# A nanobody against an XRE family regulator, side chain by side chain

The target is an XRE family transcriptional regulator from Alphaproteobacteria: MNFEQKEALARTRKSDPEAIRARLKAARVVVGLGQKEFAEAVQVKQTTYNSQEIKGRPSLEVIRYLHTNHRIDANFILFGDFVQLPGDIQTALFEALSSHD

The starting binder is a nanobody (VHH): QVQLQESGGGLVQAGGSLRLSCAASGRTSSVFAMGWFRQAPGTEREFVAAIGTRVGYTYYADSVKGRFTISIDKAKNTVYLQMNSLKPEDTAVYYCAAAREFSIDDNQDYWGQGTQVTVSS

Computed backbone of the complex, before any changes:
């Protein structure tokens, strides 16, 4: 996958709710948790987290959790930047973004 | 489309150790998490441990933290559960599970057939 293909898949510089939702879901998939389990790890109610993910409006708690525990930073989640990410995490995120049920 | 093959169960004395293995085959590219559940007779199936298959983030039920270790050999698509300091209450059938989105309830994409772990006092 070349750089332009990566930017298209990550929707780099797109900050609409659908772009943020896609990246947030991919991050959770890479972390390896479902919505309920992820909400528990972040210490928010499941219904609150589910709403944040669906609406593409992650709270600061969610953003901080992903950065602190998993090195998936706010620039990826909010803006789709990816070159700053550790190599194995970047690879995993692009695999999650390119595959879906 | 994904097959899970468990091994390593058996009978062990309290305080002992066992190592469970779960090999995944088939369309494993859609699997982003693998883990273990267990069920004792007369109880609900409960989450034990999970691992993300790409980066290897690990998660544990409170009842097993510090005693059990989950790991992955990505080259073999195989997940291991090292169970140390076993107690009689760990006696259960242990099920391997795999999913794109891991859940701590029974709603996983793929299940193994289970392997019996019996811890005698």

The site is mostly helical, built around target V29 and V31 and the loop from G32 to G34. In the starting model, the binder's CDR1 sits over target V29 and G32, CDR2 reaches V31, H70 and the helix bearing I89 to A96, and CDR3 meets the charged R28, K36 and E37. Numbering is sequential along each chain and follows no antibody scheme.

None of these nanobodies has been made or assayed; structures and binding effects alike are predictions. Each variant is built on, and compared with, the best design so far, called the template.

## The central patch and its rim

Y57K/R100L ranks far lower than the starting template. Binder Y57 lies against target V31 and H70 and hydrogen-bonds to the H70 backbone, while binder R100 rests on target V29 and bonds to S99 and the A96 backbone. Lysine gives up the flat ring, and leucine's side chain cannot donate hydrogen bonds. Either could matter, but the variant cannot be placed reliably on the target, so its own contacts are unknown.

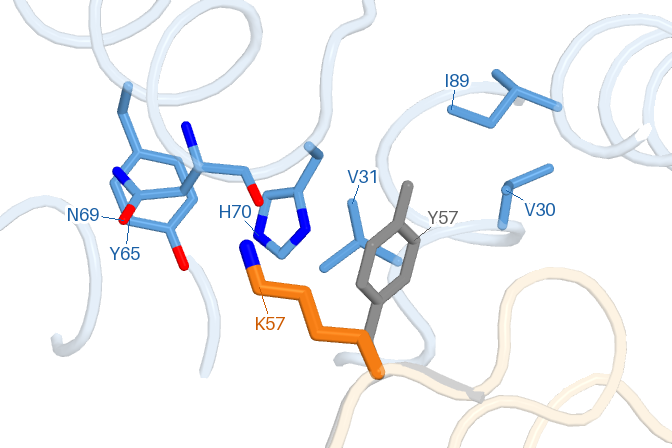
Y57K overlaid on the template's pose near target V31 and H70, with the old side chain gray, the new one orange and target residues blue. These views use one predicted model apiece and draw its polar contacts as dashes; the description keeps to bonds found in a majority of the models.

F32W/G52E is predicted to weaken binding greatly. Binder F32 fits against target V29, E95 and A96, and binder G52 just grazes target V31 and G32. No dependable complex emerges. Both substitutions add bulk, and glutamate would bring a charge toward an uncharged surface, so crowding and the cost of shedding water are plausible causes.

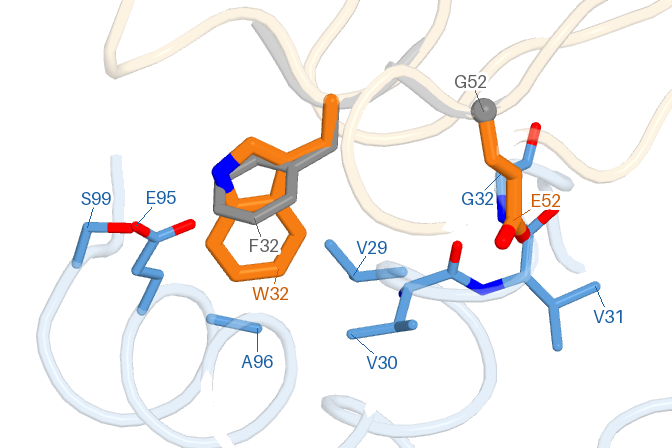
F32W/G52E superposed on the template's pose, with target V29, V31, G32 and E95.

G52T/F102G is also a much poorer predicted binder, with no settled position on the target. In the template, binder F102 makes a main-chain hydrogen bond with target G34. Glycine could still form that bond but may loosen the loop presenting it, while threonine puts a branched side chain where binder G52 already approaches the target.

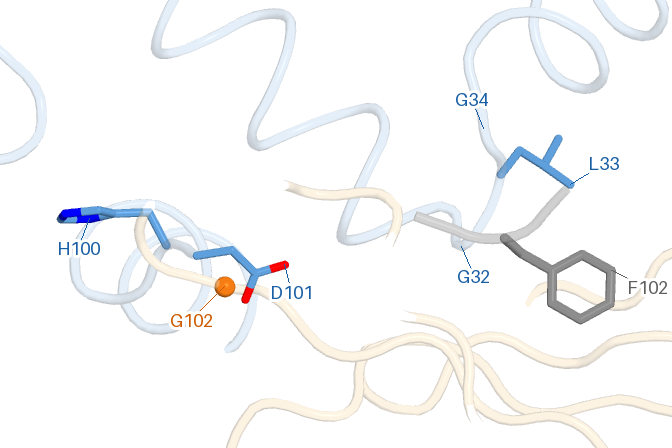
F102G laid onto the template's pose beside target G32, L33 and G34.

Y59F/I104F scores far below the template. Binder Y59 covers target V31 and L33 and hydrogen-bonds to the V31 backbone; binder I104 leans on target K36 and E37. Phenylalanine removes the hydroxyl at the first position and enlarges the second. The binding geometry becomes uncertain, and the two effects cannot be separated.

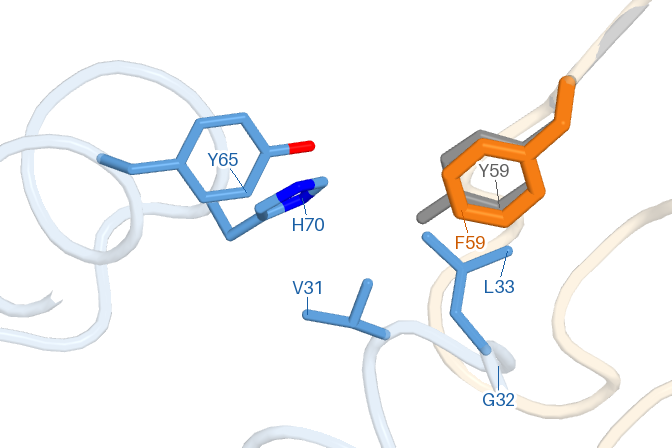
Y59F in the template's pose, near target V31, L33 and H70.

F32Y/Y59W is expected to be a much weaker binder. Both positions stay aromatic, yet the model finds no convincing arrangement. Tyrosine adds a polar tip to the ring beside target V29 and A96, and the larger tryptophan is unlikely to reproduce the bond from binder Y59 to target V31. Aromatic character alone seems insufficient.

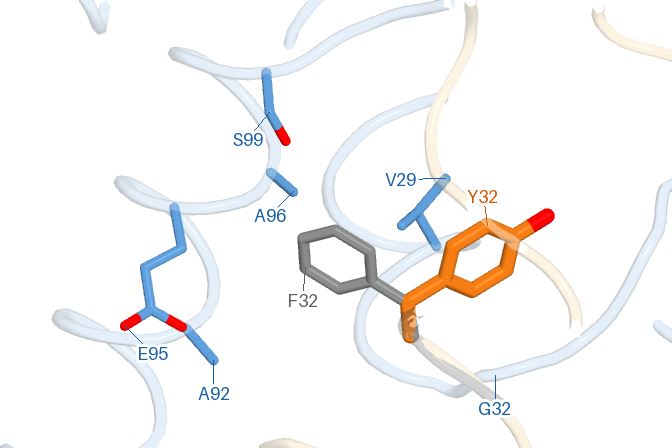
F32Y overlaid on the template's pose among target V29, E95 and A96.

With F32H/E101D, the design again ranks far lower. Binder E101 forms a salt bridge with target R28 and touches V29, as binder F32 does. Aspartate keeps the charge with less reach, and histidine is smaller and more polar than phenylalanine. Together they may cover target V29 less well, though the complex is too uncertain to show it.

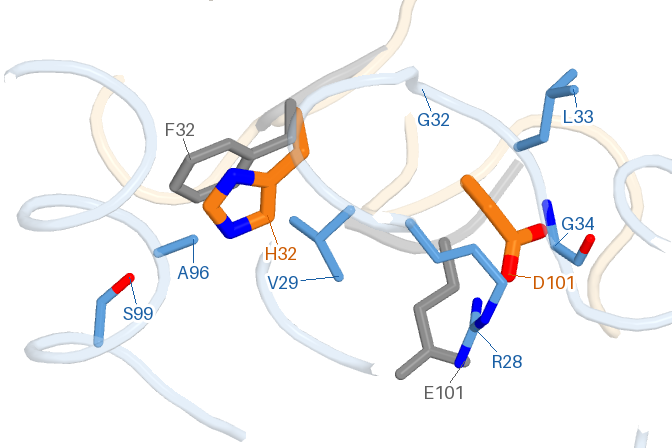
F32H/E101D placed in the template's pose, with target R28, V29 and A96.

## The CDR2 side and the charged edge

F32T/V55L is predicted to weaken binding sharply. Binder V55 contacts target I89, and leucine keeps that hydrophobic character in a longer shape. Threonine replaces the broad ring against target V29, E95 and A96 with a short polar group. Lost packing is a reasonable guess, but there is no trustworthy pose to assign it to either position.

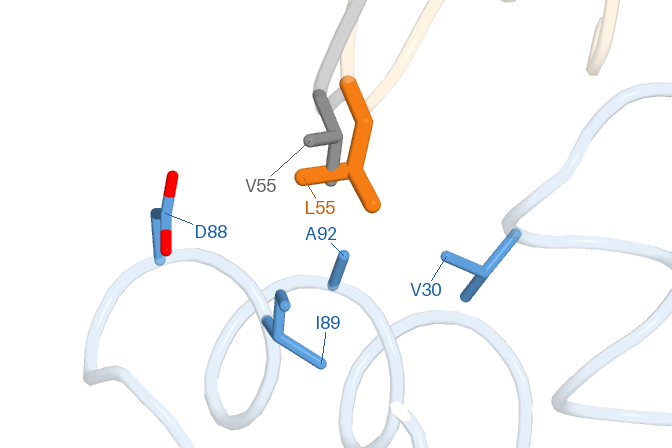
V55L beside target V30, D88, I89 and A92.

R54Q/I104D falls far below the template. Binder R54 lies along target A92 and pairs with E95, a salt bridge that neutral glutamine cannot make. Aspartate at binder 104 would put a negative charge where isoleucine touches target E37. Both look electrostatically unfavorable in the template's geometry; the variant's own is unresolved.

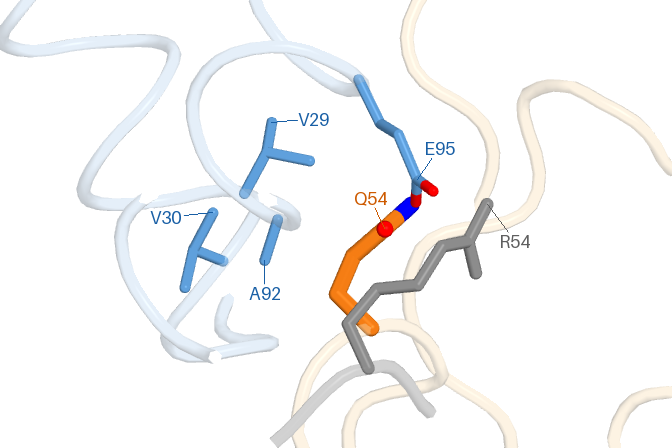
R54Q with target V29, V30, A92 and E95.

Y59N/R100G makes a far poorer predicted binder, also without a clear placement. Asparagine can hydrogen-bond, but is probably too short to stand in for tyrosine over target V31 and L33. Glycine removes the whole side chain that reaches target V29, A96 and S99, and may make CDR3 more flexible.

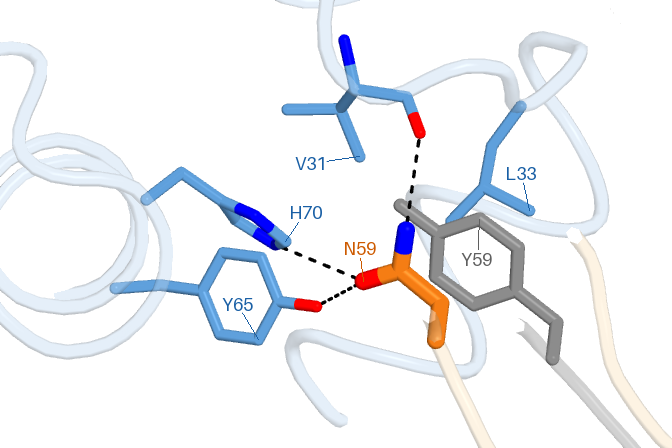
Y59N near target V31, L33, Y65 and H70.

## Around the target's G32 loop

Y59F/F102Y ranks much lower than the template. Here there is an interpretable, shifted pose. Binder F59 packs against target V31, L33 and H70 but lacks the hydrogen bond to V31. Binder Y102 touches the target's terminal D101, and the main-chain bond to G34 is gone.

Elsewhere, binder F32 trades target A96 for G32, binder R54 leaves A92, and binder R100 leaves V29. The new packing apparently does not repay the losses, and the missing hydroxyl is one plausible contributor.

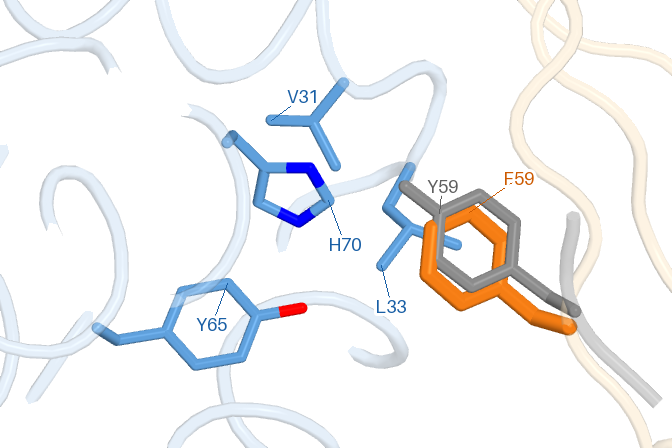
Y59F against target V31, L33 and H70.

F32Y/E101D scores below the template, though by less than the preceding variants. The binder shifts, with Y32 keeping target V29 and exchanging E95 and A96 for G32, L33 and G34. Binder D101 no longer lies on target V29 but forms salt bridges with both K25 and R28. Meanwhile binder Y57 and R100 lose their bonds to the backbones of target H70 and A96, and binder I104 stops packing against E37, which may outweigh the gains.

This variant differs from F32H/E101D only at binder position 32, so in that background tyrosine is predicted to be better tolerated than histidine.

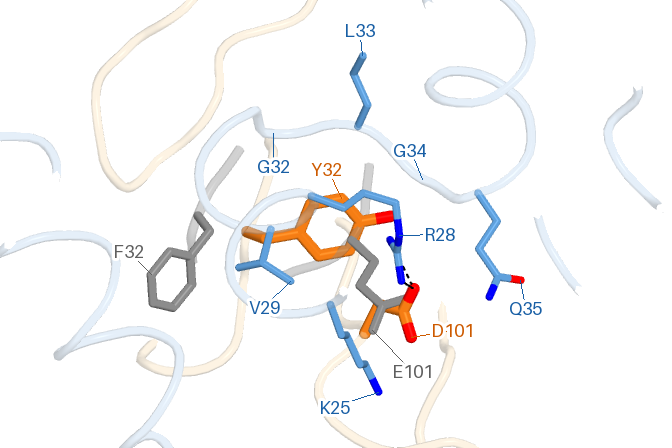
F32Y/E101D with target K25, R28, V29 and the G32 to G34 loop.

Y59V/S103Y is expected to bind far more weakly. Valine offers neither the reach nor the hydroxyl that binder Y59 brings to target V31. Binder S103 hydrogen-bonds to target E37, and tyrosine would carry that hydroxyl much farther from the backbone. These remain inferences, since the variant has no well-defined orientation.

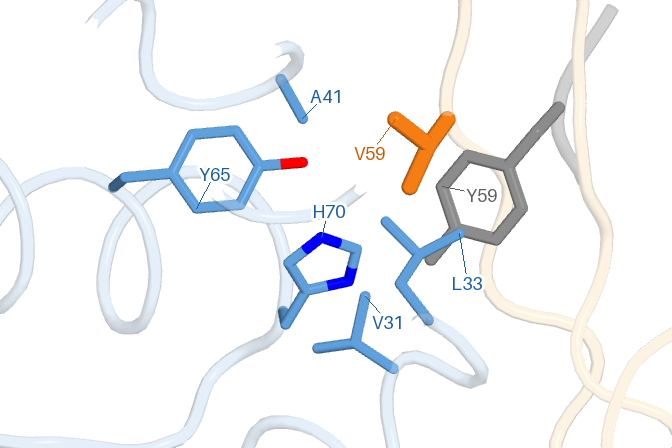
Y59V near target V31, L33, A41 and H70.

Y59M/F102Y likewise ranks far lower. Methionine is hydrophobic enough for target V31 and L33, but flexible and unable to donate the hydrogen bond. Unlike Y59F/F102Y, this variant yields no credible pose, which hints that a ring at binder 59 helps seat the nanobody. The template is still the starting design.

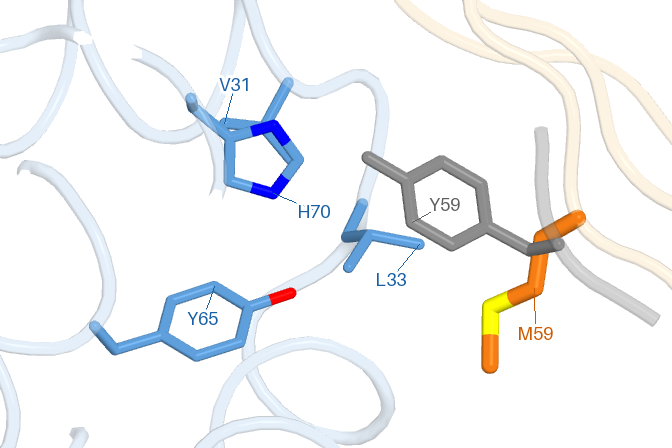
Y59M beside target V31, L33, Y65 and H70.

R100Y/F102L is predicted to strengthen binding and becomes the template. Binder R100's contacts with target V29, A96 and S99 disappear, as does the bond from binder F102 to target G34, and neither new residue holds a consistent contact. The nanobody shifts: its F32 leaves target A96 and gains G32 and G34, its R54 moves from A92 to V29, and its V55 eases away from I89.

The contacts do not readily explain the gain. The pair may act through the conformation of CDR3, and neither substitution can take the credit alone.

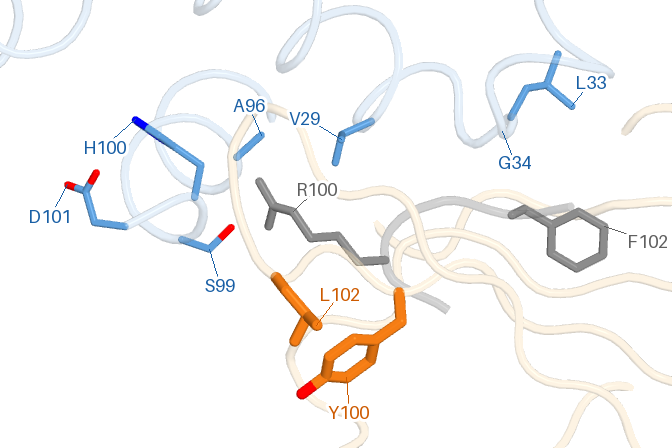
R100Y/F102L with target V29, G34, A96 and S99.

F32N/S103D scores far below this new template. Binder F32 now spans target V29, G32 and G34, a surface suited to a flat ring because glycines leave the backbone exposed. Asparagine would cover less of it. Binder S103 now bonds through its backbone to target K25, so aspartate might seem attractive there, but the pair gives no reliable complex in which to judge that.

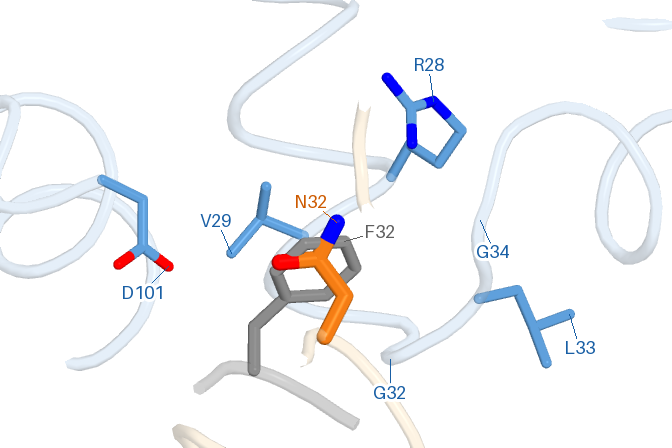
F32N near target V29, G32, L33 and G34.

F32L/G52Y is a much poorer predicted binder, and its placement is unclear. Leucine remains hydrophobic but lacks a flat face for the target loop. Binder G52 only brushes target G32, and there may be no room for tyrosine. That would fit the glutamate and threonine variants too, although each carries a second substitution.

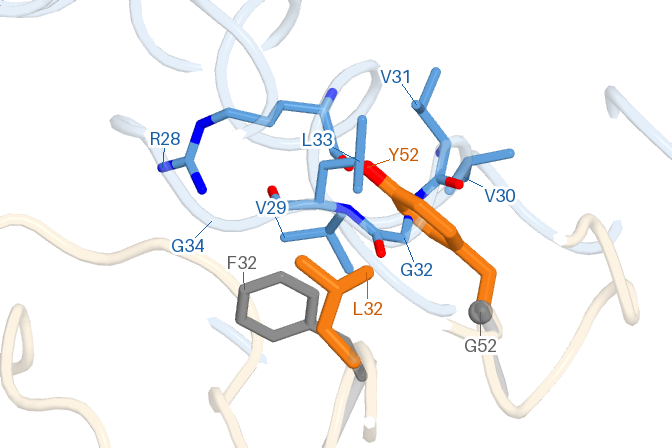
F32L/G52Y superposed on the template's pose, along target V29 to G34.

## The flanking helices

A33H/I104W is predicted to weaken binding severely. Binder A33 sits directly on target G32, while binder I104, in this template, nestles against target A22, K25 and H100 and makes a backbone hydrogen bond to K25. Both replacements are considerably larger and could hold the surfaces apart, though no firm pose confirms a clash.

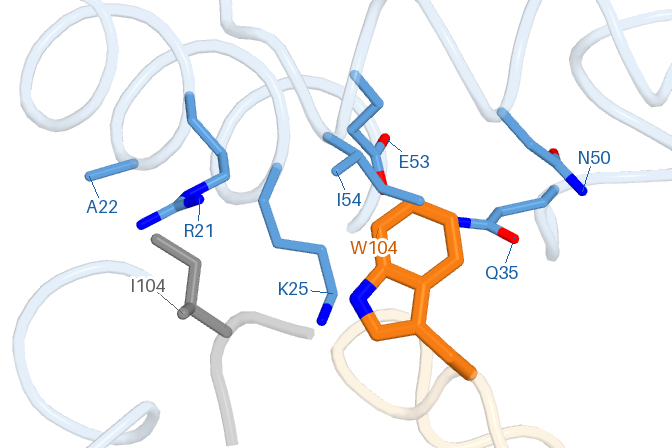
I104W laid onto the template's pose near target A22, K25 and E53.

V55I/Q108M ranks higher than the template and is carried forward. Where binder V55 only skims target V30, I89 and A92, isoleucine packs against them and D88 as well, suggesting that its extra carbon fills a small, largely hydrophobic gap. Binder Q108 has no persistent contact, and methionine only just reaches target E37.

Other contacts change too. Binder F32 adds target L33, binder E101 gains V29, and binder D106 forms a salt bridge with K25. In exchange, binder S103 and I104 lose their backbone bonds to target K25, and I104 leaves A22. Isoleucine offers the more direct explanation, but no variant isolates it.

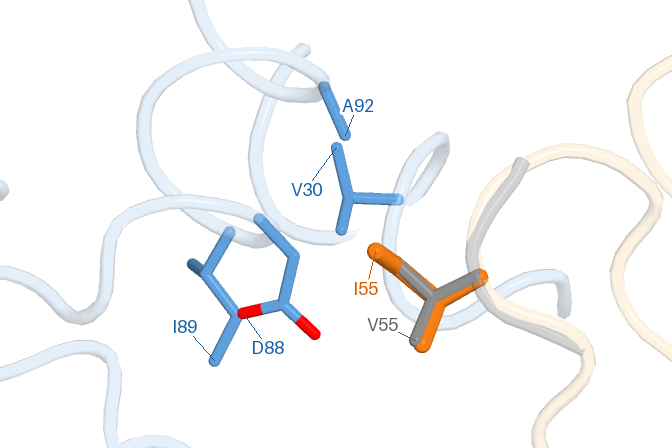
V55I among target V30, D88, I89 and A92.

## The whole interface

The best design carries V55I/R100Y/F102L/Q108M and ranks higher than the start, with moderate certainty in its predicted interface.

Its sequence is: QVQLQESGGGLVQAGGSLRLSCAASGRTSSVFAMGWFRQAPGTEREFVAAIGTRIGYTYYADSVKGRFTISIDKAKNTVYLQMNSLKPEDTAVYYCAAAYELSIDDNMDYWGQGTQVTVSS

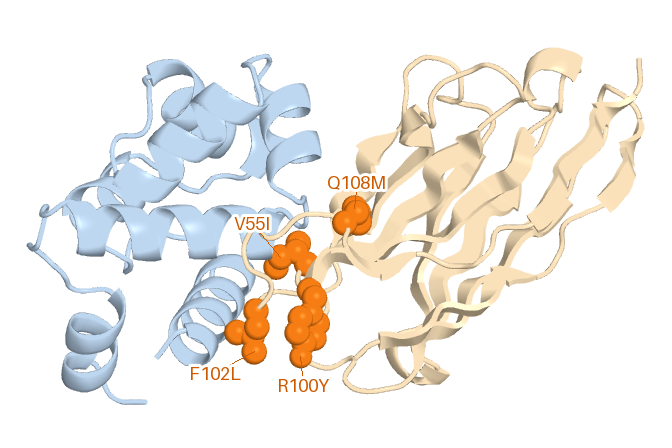
The final complex, with the target pale blue, the binder pale orange and side chains that differ from the start as orange spheres.

The predictions favor a binder that covers the target's V29 to G34 stretch with aromatic rings. Binder F32 lies over V29 and the loop, binder Y57 meets V31 and H70, and binder Y59 combines packing on V31, L33 and H70 with a hydrogen bond to the V31 backbone. Among these rings, binder A33 and G52 stay small. On one flank, a branched hydrophobic residue, binder I55, fits against target V30, I89 and A92, while binder R54 lies on V29 and A96.

On the polar flank, the model favors acidic and hydrogen-bonding side chains. Binder E101 bonds to target S99 and H100, and binder D106 pairs with K25 and R28, albeit close to the like-charged E53. Binder N107 bonds to the target's K36 backbone, and framework F47 rests against target E37. Binder Y100 and L102 are favored as a pair despite lacking steady contacts.

Because every variant changes two positions, the cautions about individual residues are inferences. The predictions argue against replacing binder Y59 or F32, against adding bulk at 33 or 52, and against giving up the ring at 57, the arginine at 54 or the reach of glutamate at 101. They favor keeping that core intact and adjusting the fit at its edges.